Side-chain replacements in a nanobody against an acyl carrier protein

The target is an acyl carrier protein from Pseudonocardiaceae.

Target sequence: MTARLREILVDLLDLDRELADTDGRHTVEDWNSLAHVRIVHALETEFAVRLPDWVLTADRITVAELAKLIESA

Starting nanobody, numbered sequentially along its chain: QVQLVEYGGGSVQAGGYLRLSCVASGSISSIIDIGWYRQAPGKERELVASISRSGRTSYADSVKGRFTISRDNAKNTVYLQMNSLKPEDTAVYYCAALRLGGSIREYWGQGTQVTVSS

The predicted pose of the binder on its target:
Amino acid sequence: MTARLREILVDLLDLDRELADTDGRHTVEDWNSLAHVRIVHALETEFAVRLPDWVLTADRITVAELAKLIESA
Amino acid sequence: QVQLVEYGGGSVQAGGYLRLSCVASGSISSIIDIGWYRQAPGKERELVASISRSGRTSYADSVKGRFTISRDNAKNTVYLQMNSLKPEDTAVYYCAALRLGGSIREYWGQGTQVTVSS
Repeated sequence: MTARLREILVDLLDLDRELADTDGRHTVEDWNSLAHVRIVHALETEFAVRLPDWVLTADRITVAELAKLIESA
Repeated sequence: QVQLVEYGGGSVQAGGYLRLSCVASGSISSIIDIGWYRQAPGKERELVASISRSGRTSYADSVKGRFTISRDNAKNTVYLQMNSLKPEDTAVYYCAALRLGGSIREYWGQGTQVTVSS
């Protein structure tokens, strides 16, 4: 789950490095509001979950927090 | 391969309305979302509205309450209903799809002009 989550993030953000659990919207420059909407849509599609609405507008959310939300959905 | 074709652009006076259509074809089963973007001369392209595979919608603040995105899965078509149009809505409107496969890919239509005169 977490590995696939990271793959989606790296691919969608076009990164050339791995993401740490503490990385998030506040640590990744290209993770802007448009990218964030795309990320949420991709995660909901890939993992067949519906994330809480507050996630779409969260400006401080980490890889670890996303993984936990997907696991508990 | 995903093909997107926009329909419904044109000229209208301020306060008017238009409805744009985006027809998707090709390898569409893994599309994550479809959205409408616009670009005015000398400006960067901006998101207007998007709708996800599950039906979740997002809107730019500048169009909330005036524009509505919707989807007809039987026709593989996404609509943008634009009400209470303003001159600042004048732009080329593009339909774009994000597709999840082995890697994530973007597909864009050729765009349709929307002109709102005062």

Every structure and every effect on binding described here comes from computation rather than experiment.

1. The first mutant, S52I+L100I, places isoleucine in the binder's CDR2 and CDR3. The starting sequence has no reliably modelled position on the target, so neither Ser52 nor Leu100 has a known partner. The mutant is predicted to behave as a compromised binder. Its position is equally uncertain, and no contact explains the decline.

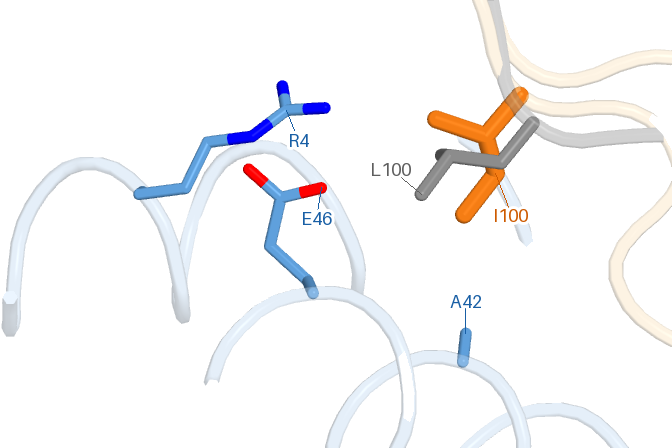
L100I near target Arg4, Ala42 and Glu46, with the old side chain in gray, the new one in orange and target residues in blue. Throughout, dashed lines are the polar contacts of just the one model drawn; the discussion ignores those that don't recur across predictions.

2. L98Q+E106Y makes the binder's Leu98 polar and trades the charge of Glu106 for an aromatic ring; neither CDR3 residue has an established contact. When introduced, the pair is predicted to impair binding. The complex remains undefined, leaving the cause open.

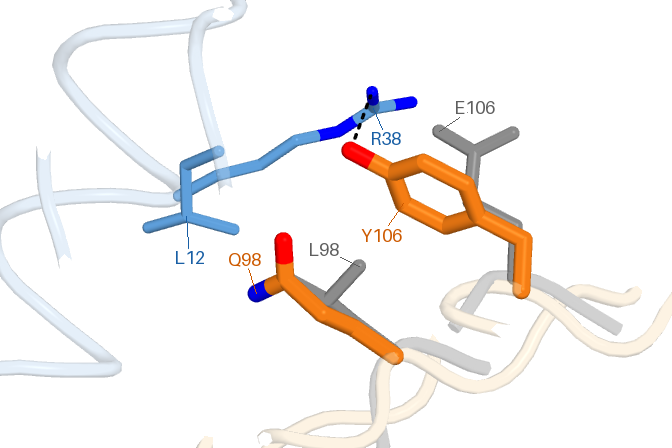
L98Q+E106Y with target Leu12 and Arg38.

3. I32F+I104L exchanges two binder isoleucines, in CDR1 and CDR3, whose partners are likewise unknown. It yields a binder expected to grip the target less firmly than the parent sequence. Both sites stay hydrophobic, but no dependable binding mode emerges in which to judge their fit.

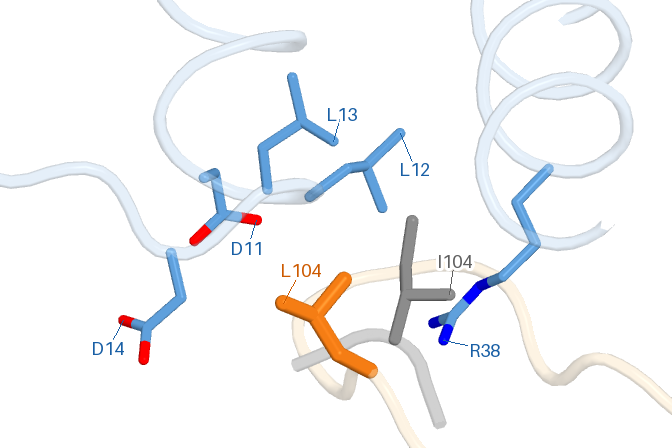
I104L near target Asp11, Leu12, Leu13, Asp14 and Arg38, with the old binder superposed on the new pose.

4. D33G+G101Y removes a carboxylate from the binder's CDR1 and adds a ring to CDR3, at sites with no assignable contacts. Swapping these in leaves an about equally good binder in the prediction. Its placement is still unresolved, and the parent sequence is retained.

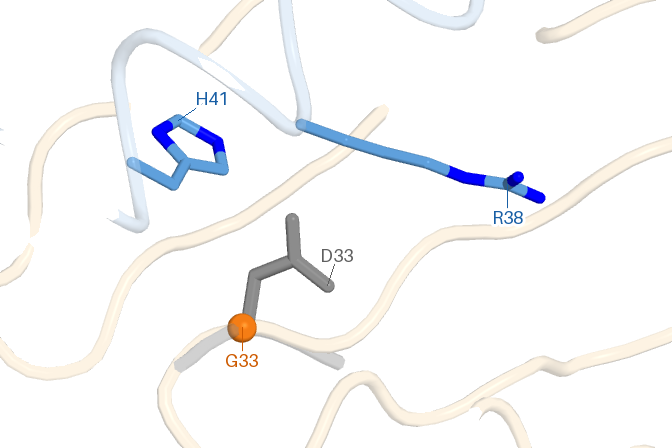
D33G with target Arg38 and His41.

5. D33Q+L100N puts neutral amides in place of the binder's Asp33 and Leu100, both still without defined partners. Should the binder carry them, its affinity is predicted to fall. The model offers no trustworthy interface to show why.

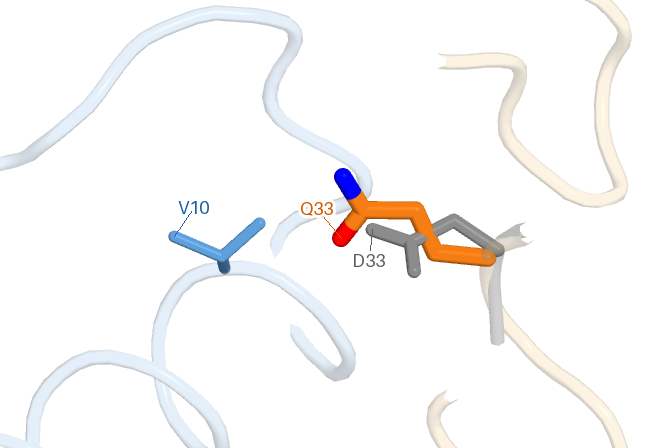
D33Q near target Val10, with the old binder superposed on the new pose.

6. I104K+E106L makes the binder's CDR3 more positive, adding a lysine and removing a glutamate where no contacts are established. With this pair in place, computed binding falls. Again the orientation is uncertain, so the loss cannot be traced to either replacement.

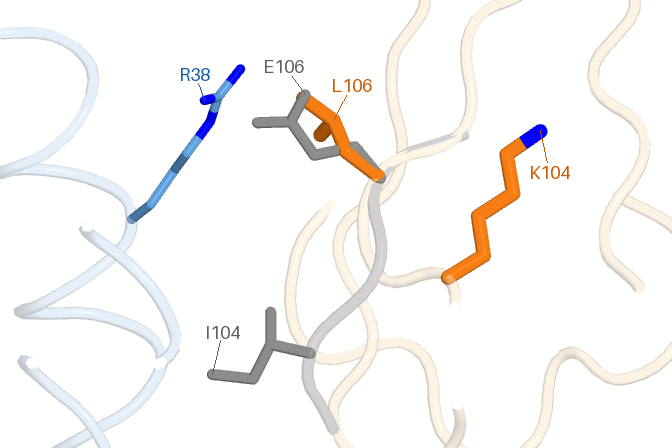
I104K+E106L near target Arg38, with the old binder superposed on the new pose.

7. S52G removes the side chain of the binder's Ser52, a CDR2 residue with no known partner. The mutant is predicted to behave as an improved binder and becomes the parent sequence. A defined complex now appears, in which Gly52 just grazes His41 on a target helix. So light a contact suggests that the benefit lies in making room, or in the backbone freedom of glycine.

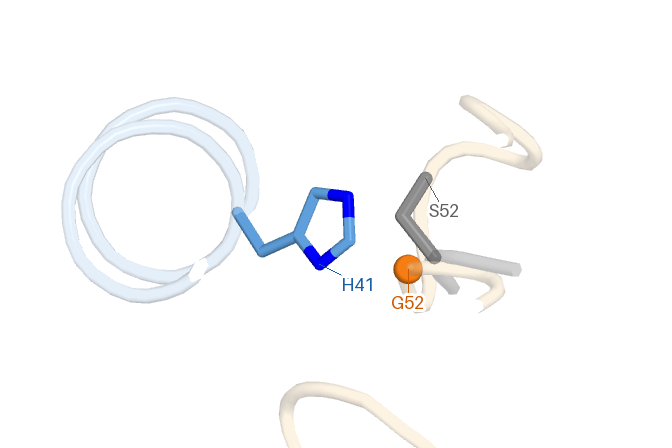
S52G with target His41.

8. R56Y+I104L alters two binder residues engaged in this complex. Arg56, in CDR2, forms salt bridges with target Glu44 and Asp53, hydrogen-bonds to the Leu51 backbone, and lies against His41, Glu44, Leu56 and the like-charged Arg50. Binder Ile104 rests on target Asp11 and Leu12, with a backbone hydrogen bond to Asp11. Together the replacements are predicted to impair binding severely. The defined complex is lost. Tyrosine may suit the acidic pair poorly, although I104L could share the blame.

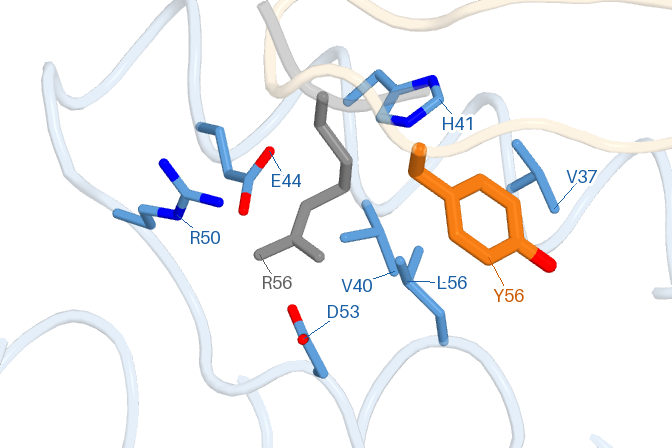
R56Y with target Val37, Val40, His41, Glu44, Arg50, Asp53 and Leu56.

9. G52Q+R53A changes neighbours in the binder's CDR2: Gly52, which skims target His41, and Arg53, which leans on target Thr45. It yields a binder expected to grip far less firmly than the parent sequence. No reliable placement survives. Glutamine may crowd the space that glycine opened, while alanine shortens the reach toward Thr45; the two effects are not separated.

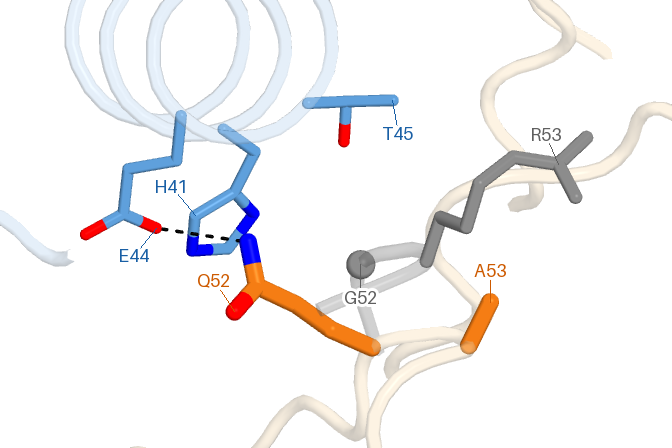
G52Q+R53A with target His41, Glu44 and Thr45.

10. I32Y replaces the binder's CDR1 isoleucine, which sits against target Ala42 and Thr45. Swapping in tyrosine leaves a much stronger predicted binder, and it is carried forward. Tyr32 keeps both contacts and extends to target Arg38 and His41, probably because a broad ring covers more of the helix face. The earlier phenylalanine here came with Ser52 and I104L, so it does not test the need for a hydroxyl.

Elsewhere, binder Leu100 reaches target Ala42, and target Asp11 exchanges its contacts with binder Ile104 for a hydrogen bond to the Gly101 backbone and a salt bridge with Arg105. The binder's framework Tyr37 loses touch with target Leu34.

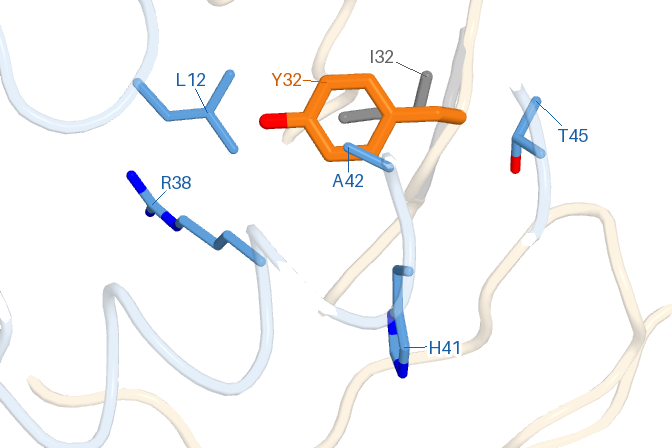
I32Y with target Leu12, Arg38, His41, Ala42 and Thr45.

11. R56H+S58Y changes two CDR2 residues. Binder Arg56 bridges target Glu44 and Asp53 while lying near the positive Arg50; binder Ser58 touches target Val37 and hydrogen-bonds to His41. Should the binder carry both replacements, its affinity is predicted to rise, and this mutant becomes the parent sequence. His56 hydrogen-bonds to target Glu44, Arg50 and Asp53 and keeps contact with Leu56, while Tyr58 covers Val37 and Thr57. Histidine may preserve polar pairing with less repulsion from Arg50, and tyrosine adds surface, but their shares are unknown.

Binder Ser50 now hydrogen-bonds to target His41, and framework Tyr37 and Leu47 meet target Leu34 and Val37, respectively. Binder Asp33 gives up its hydrogen bond to His41, Tyr32 its contact with target Arg38, and Leu100 its contact with target Ile8.

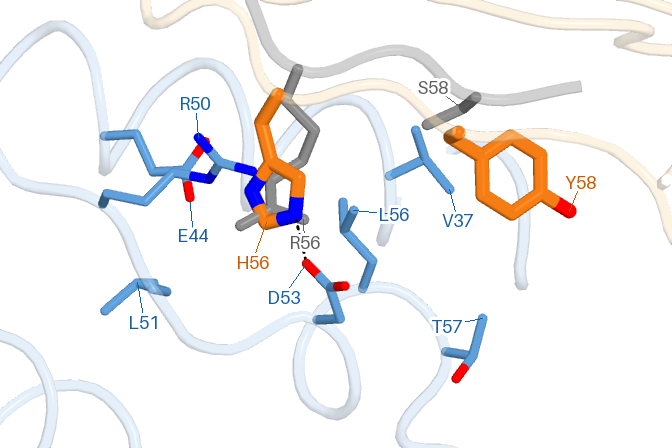
R56H+S58Y with target Val37, Glu44, Arg50, Leu51, Asp53, Leu56 and Thr57.

12. S54N+I104Q introduces two amides. Binder Ser54, in CDR2, hydrogen-bonds to target Glu44, whereas Ile104 by now has no persistent partner. With the pair in place, computed binding rises, and both are kept. Asn54 retains the bond to Glu44 and adds one to the backbone of Val49 in a target loop, and binder Tyr32 regains target Arg38. Gln104 makes no lasting contact. The longer reach of asparagine is a plausible explanation, though it is not tested alone.

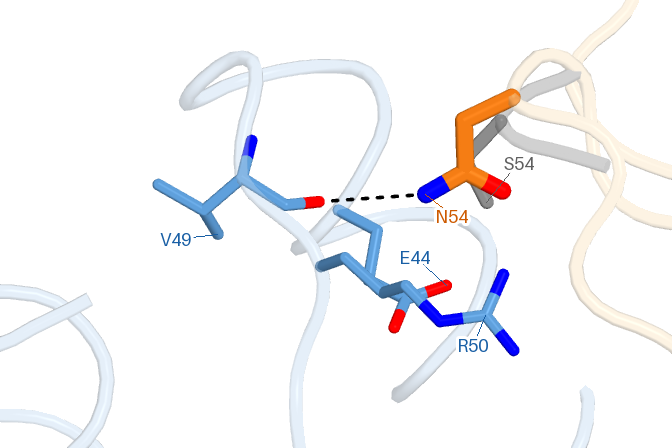
S54N with target Glu44, Val49 and Arg50.

13. Y32Q+H56E replaces two binder rings. Tyr32 spans target Arg38, His41, Ala42 and Thr45; His56 hydrogen-bonds to target Glu44 and Asp53 and lies against Arg50 and Leu56. The mutant is predicted to behave as a badly compromised binder. It has no dependable position on the target. Glutamine lacks the flat face of tyrosine, and glutamate would bring negative charge toward two carboxylates, so either could be responsible.

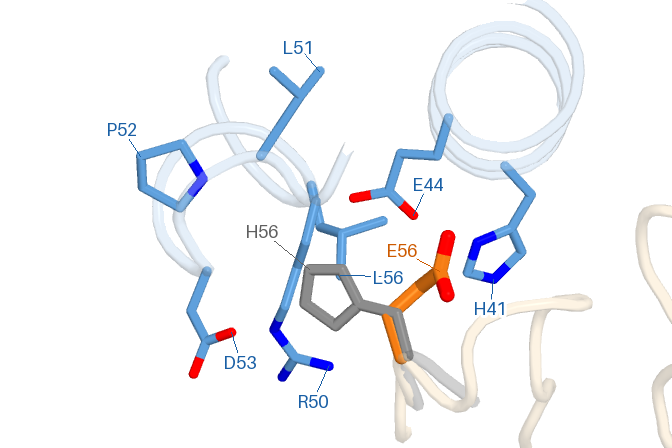
H56E, superposed on the parent's pose, with target His41, Glu44, Arg50, Leu51, Pro52, Asp53 and Leu56.

14. Y58S restores serine where the binder's Tyr58 now covers target Val37, Leu56 and Thr57. When introduced, it is predicted to impair binding greatly. Ser58 reaches only Val37, and binder Leu47 loses its own contact with that valine. This single replacement shows that Tyr58 matters in the present context, probably by covering a largely nonpolar patch that serine cannot span.

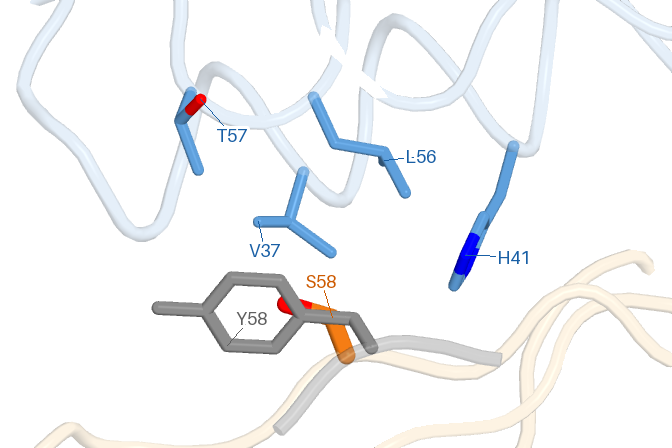
Y58S with target Val37, His41, Leu56 and Thr57.

15. N54Y+L100N alters binder Asn54, which hydrogen-bonds to target Glu44 and the Val49 backbone, and binder Leu100, which only brushes target Ile8, Leu12 and Glu46. It yields a binder expected to grip far less firmly than the parent sequence. The complex becomes undefined. A bulky ring probably cannot reproduce the short polar links of asparagine, though a contribution from L100N cannot be excluded.

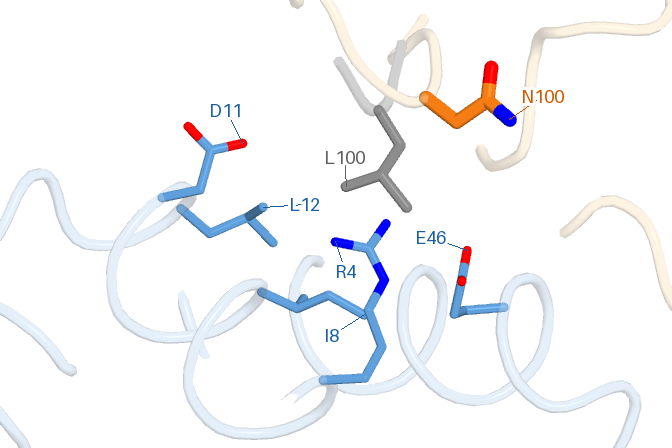
L100N, superposed on the parent's pose, with target Arg4, Ile8, Asp11, Leu12 and Glu46.

16. Y32L puts an aliphatic side chain where the binder's Tyr32 lies across target Arg38, His41, Ala42 and Thr45. Swapping it in leaves a much weaker predicted binder. Leu32 touches only Ala42 and Thr45, as isoleucine did. Hydrophobicity alone therefore seems insufficient, and the ring's reach to Arg38 and His41 is the likely advantage.

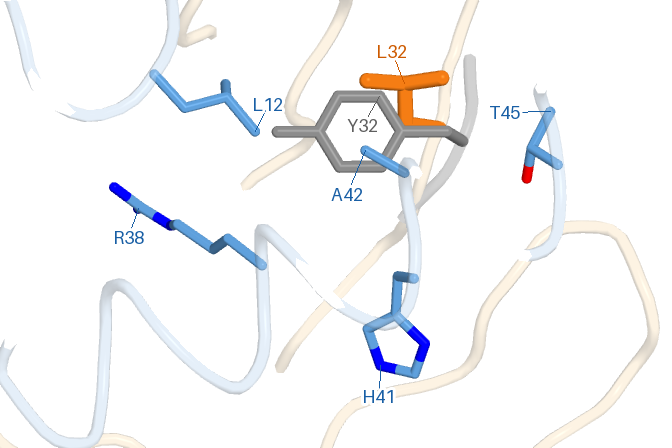
Y32L with target Leu12, Arg38, His41, Ala42 and Thr45.

17. G52R installs a long, charged side chain at the binder's Gly52, which lightly touches target His41. Should the binder carry it, its affinity is predicted to fall steeply. The model no longer settles on a complex, consistent with too little room against the target helix.

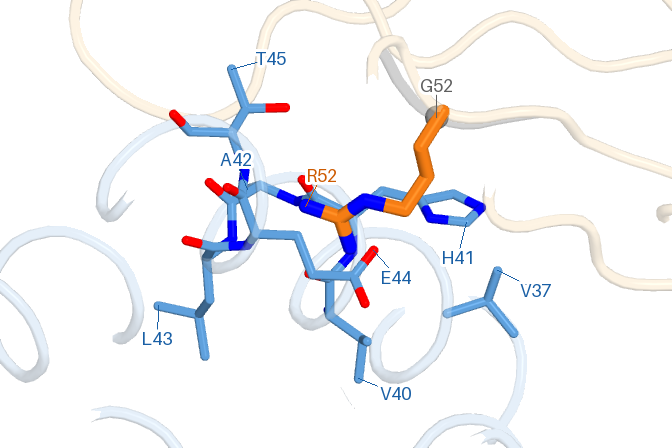
G52R, superposed on the parent's pose, with target Val37, Val40, His41, Ala42, Leu43, Glu44 and Thr45.

18. G52L tries an uncharged, branched side chain at the same binder glycine beside target His41. With it in place, computed binding falls sharply. The placement again becomes unreliable. No sequence with serine, isoleucine, glutamine, arginine or leucine here gives a defined complex, which points to size or backbone shape more than to charge.

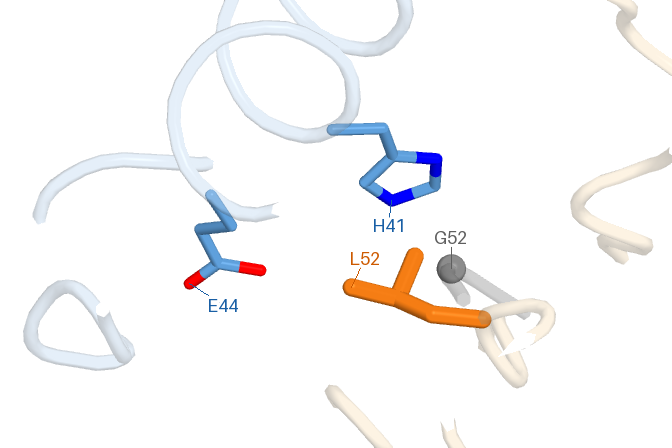
G52L with target His41 and Glu44.

The best design is mutant 12, which carries I32Y+S52G+S54N+R56H+S58Y+I104Q. It is predicted to bind far better than the starting nanobody, through a confidently modelled interface.

Final sequence: QVQLVEYGGGSVQAGGYLRLSCVASGSISSIYDIGWYRQAPGKERELVASIGRNGHTYYADSVKGRFTISRDNAKNTVYLQMNSLKPEDTAVYYCAALRLGGSQREYWGQGTQVTVSS

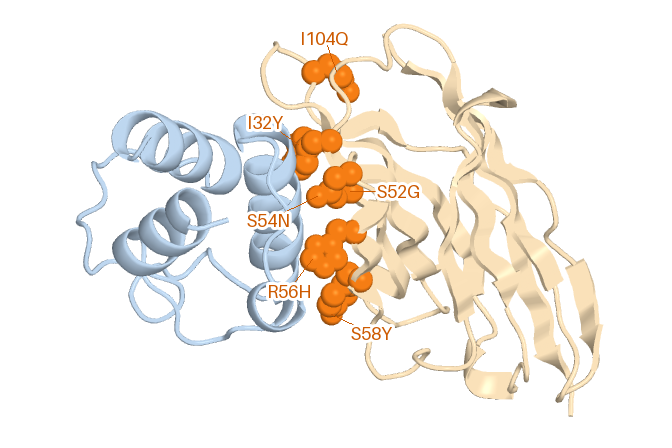
The final complex, with the target in pale blue, the binder in pale orange and side chains that differ from the start as orange spheres.

The predictions favor a binder that closely covers the target helix running through Val37, Arg38, His41 and Thr45. The clearest preferences are glycine at binder position 52, beside target His41, and tyrosines at binder positions 32 and 58, the first across target Arg38 to Thr45 and the second over Val37, Leu56 and Thr57. Compact hydrogen-bonding side chains appear to suit the polar region around target Glu44: binder Asn54 links it to the Val49 backbone and binder His56 links it to Asp53, although both arrive in paired replacements.

Several unchanged residues complete the modelled interface. Binder Arg105 and Glu106 form salt bridges with target Asp11 and Arg38, respectively, and Arg38 also meets binder Leu98 and hydrogen-bonds to Tyr37. Framework Tyr37 and Leu47 cover target Leu34, binder Ser50 and Asp33 engage target His41, and binder Arg53 rests on target Thr45.

The predictions disfavor every side chain tried in place of the binder's Gly52, aliphatic residues at 32 and a return to serine at 58. With less certainty, because each comes with a second replacement, they also disfavor tyrosine at 54 or 56 and a negative charge at 56.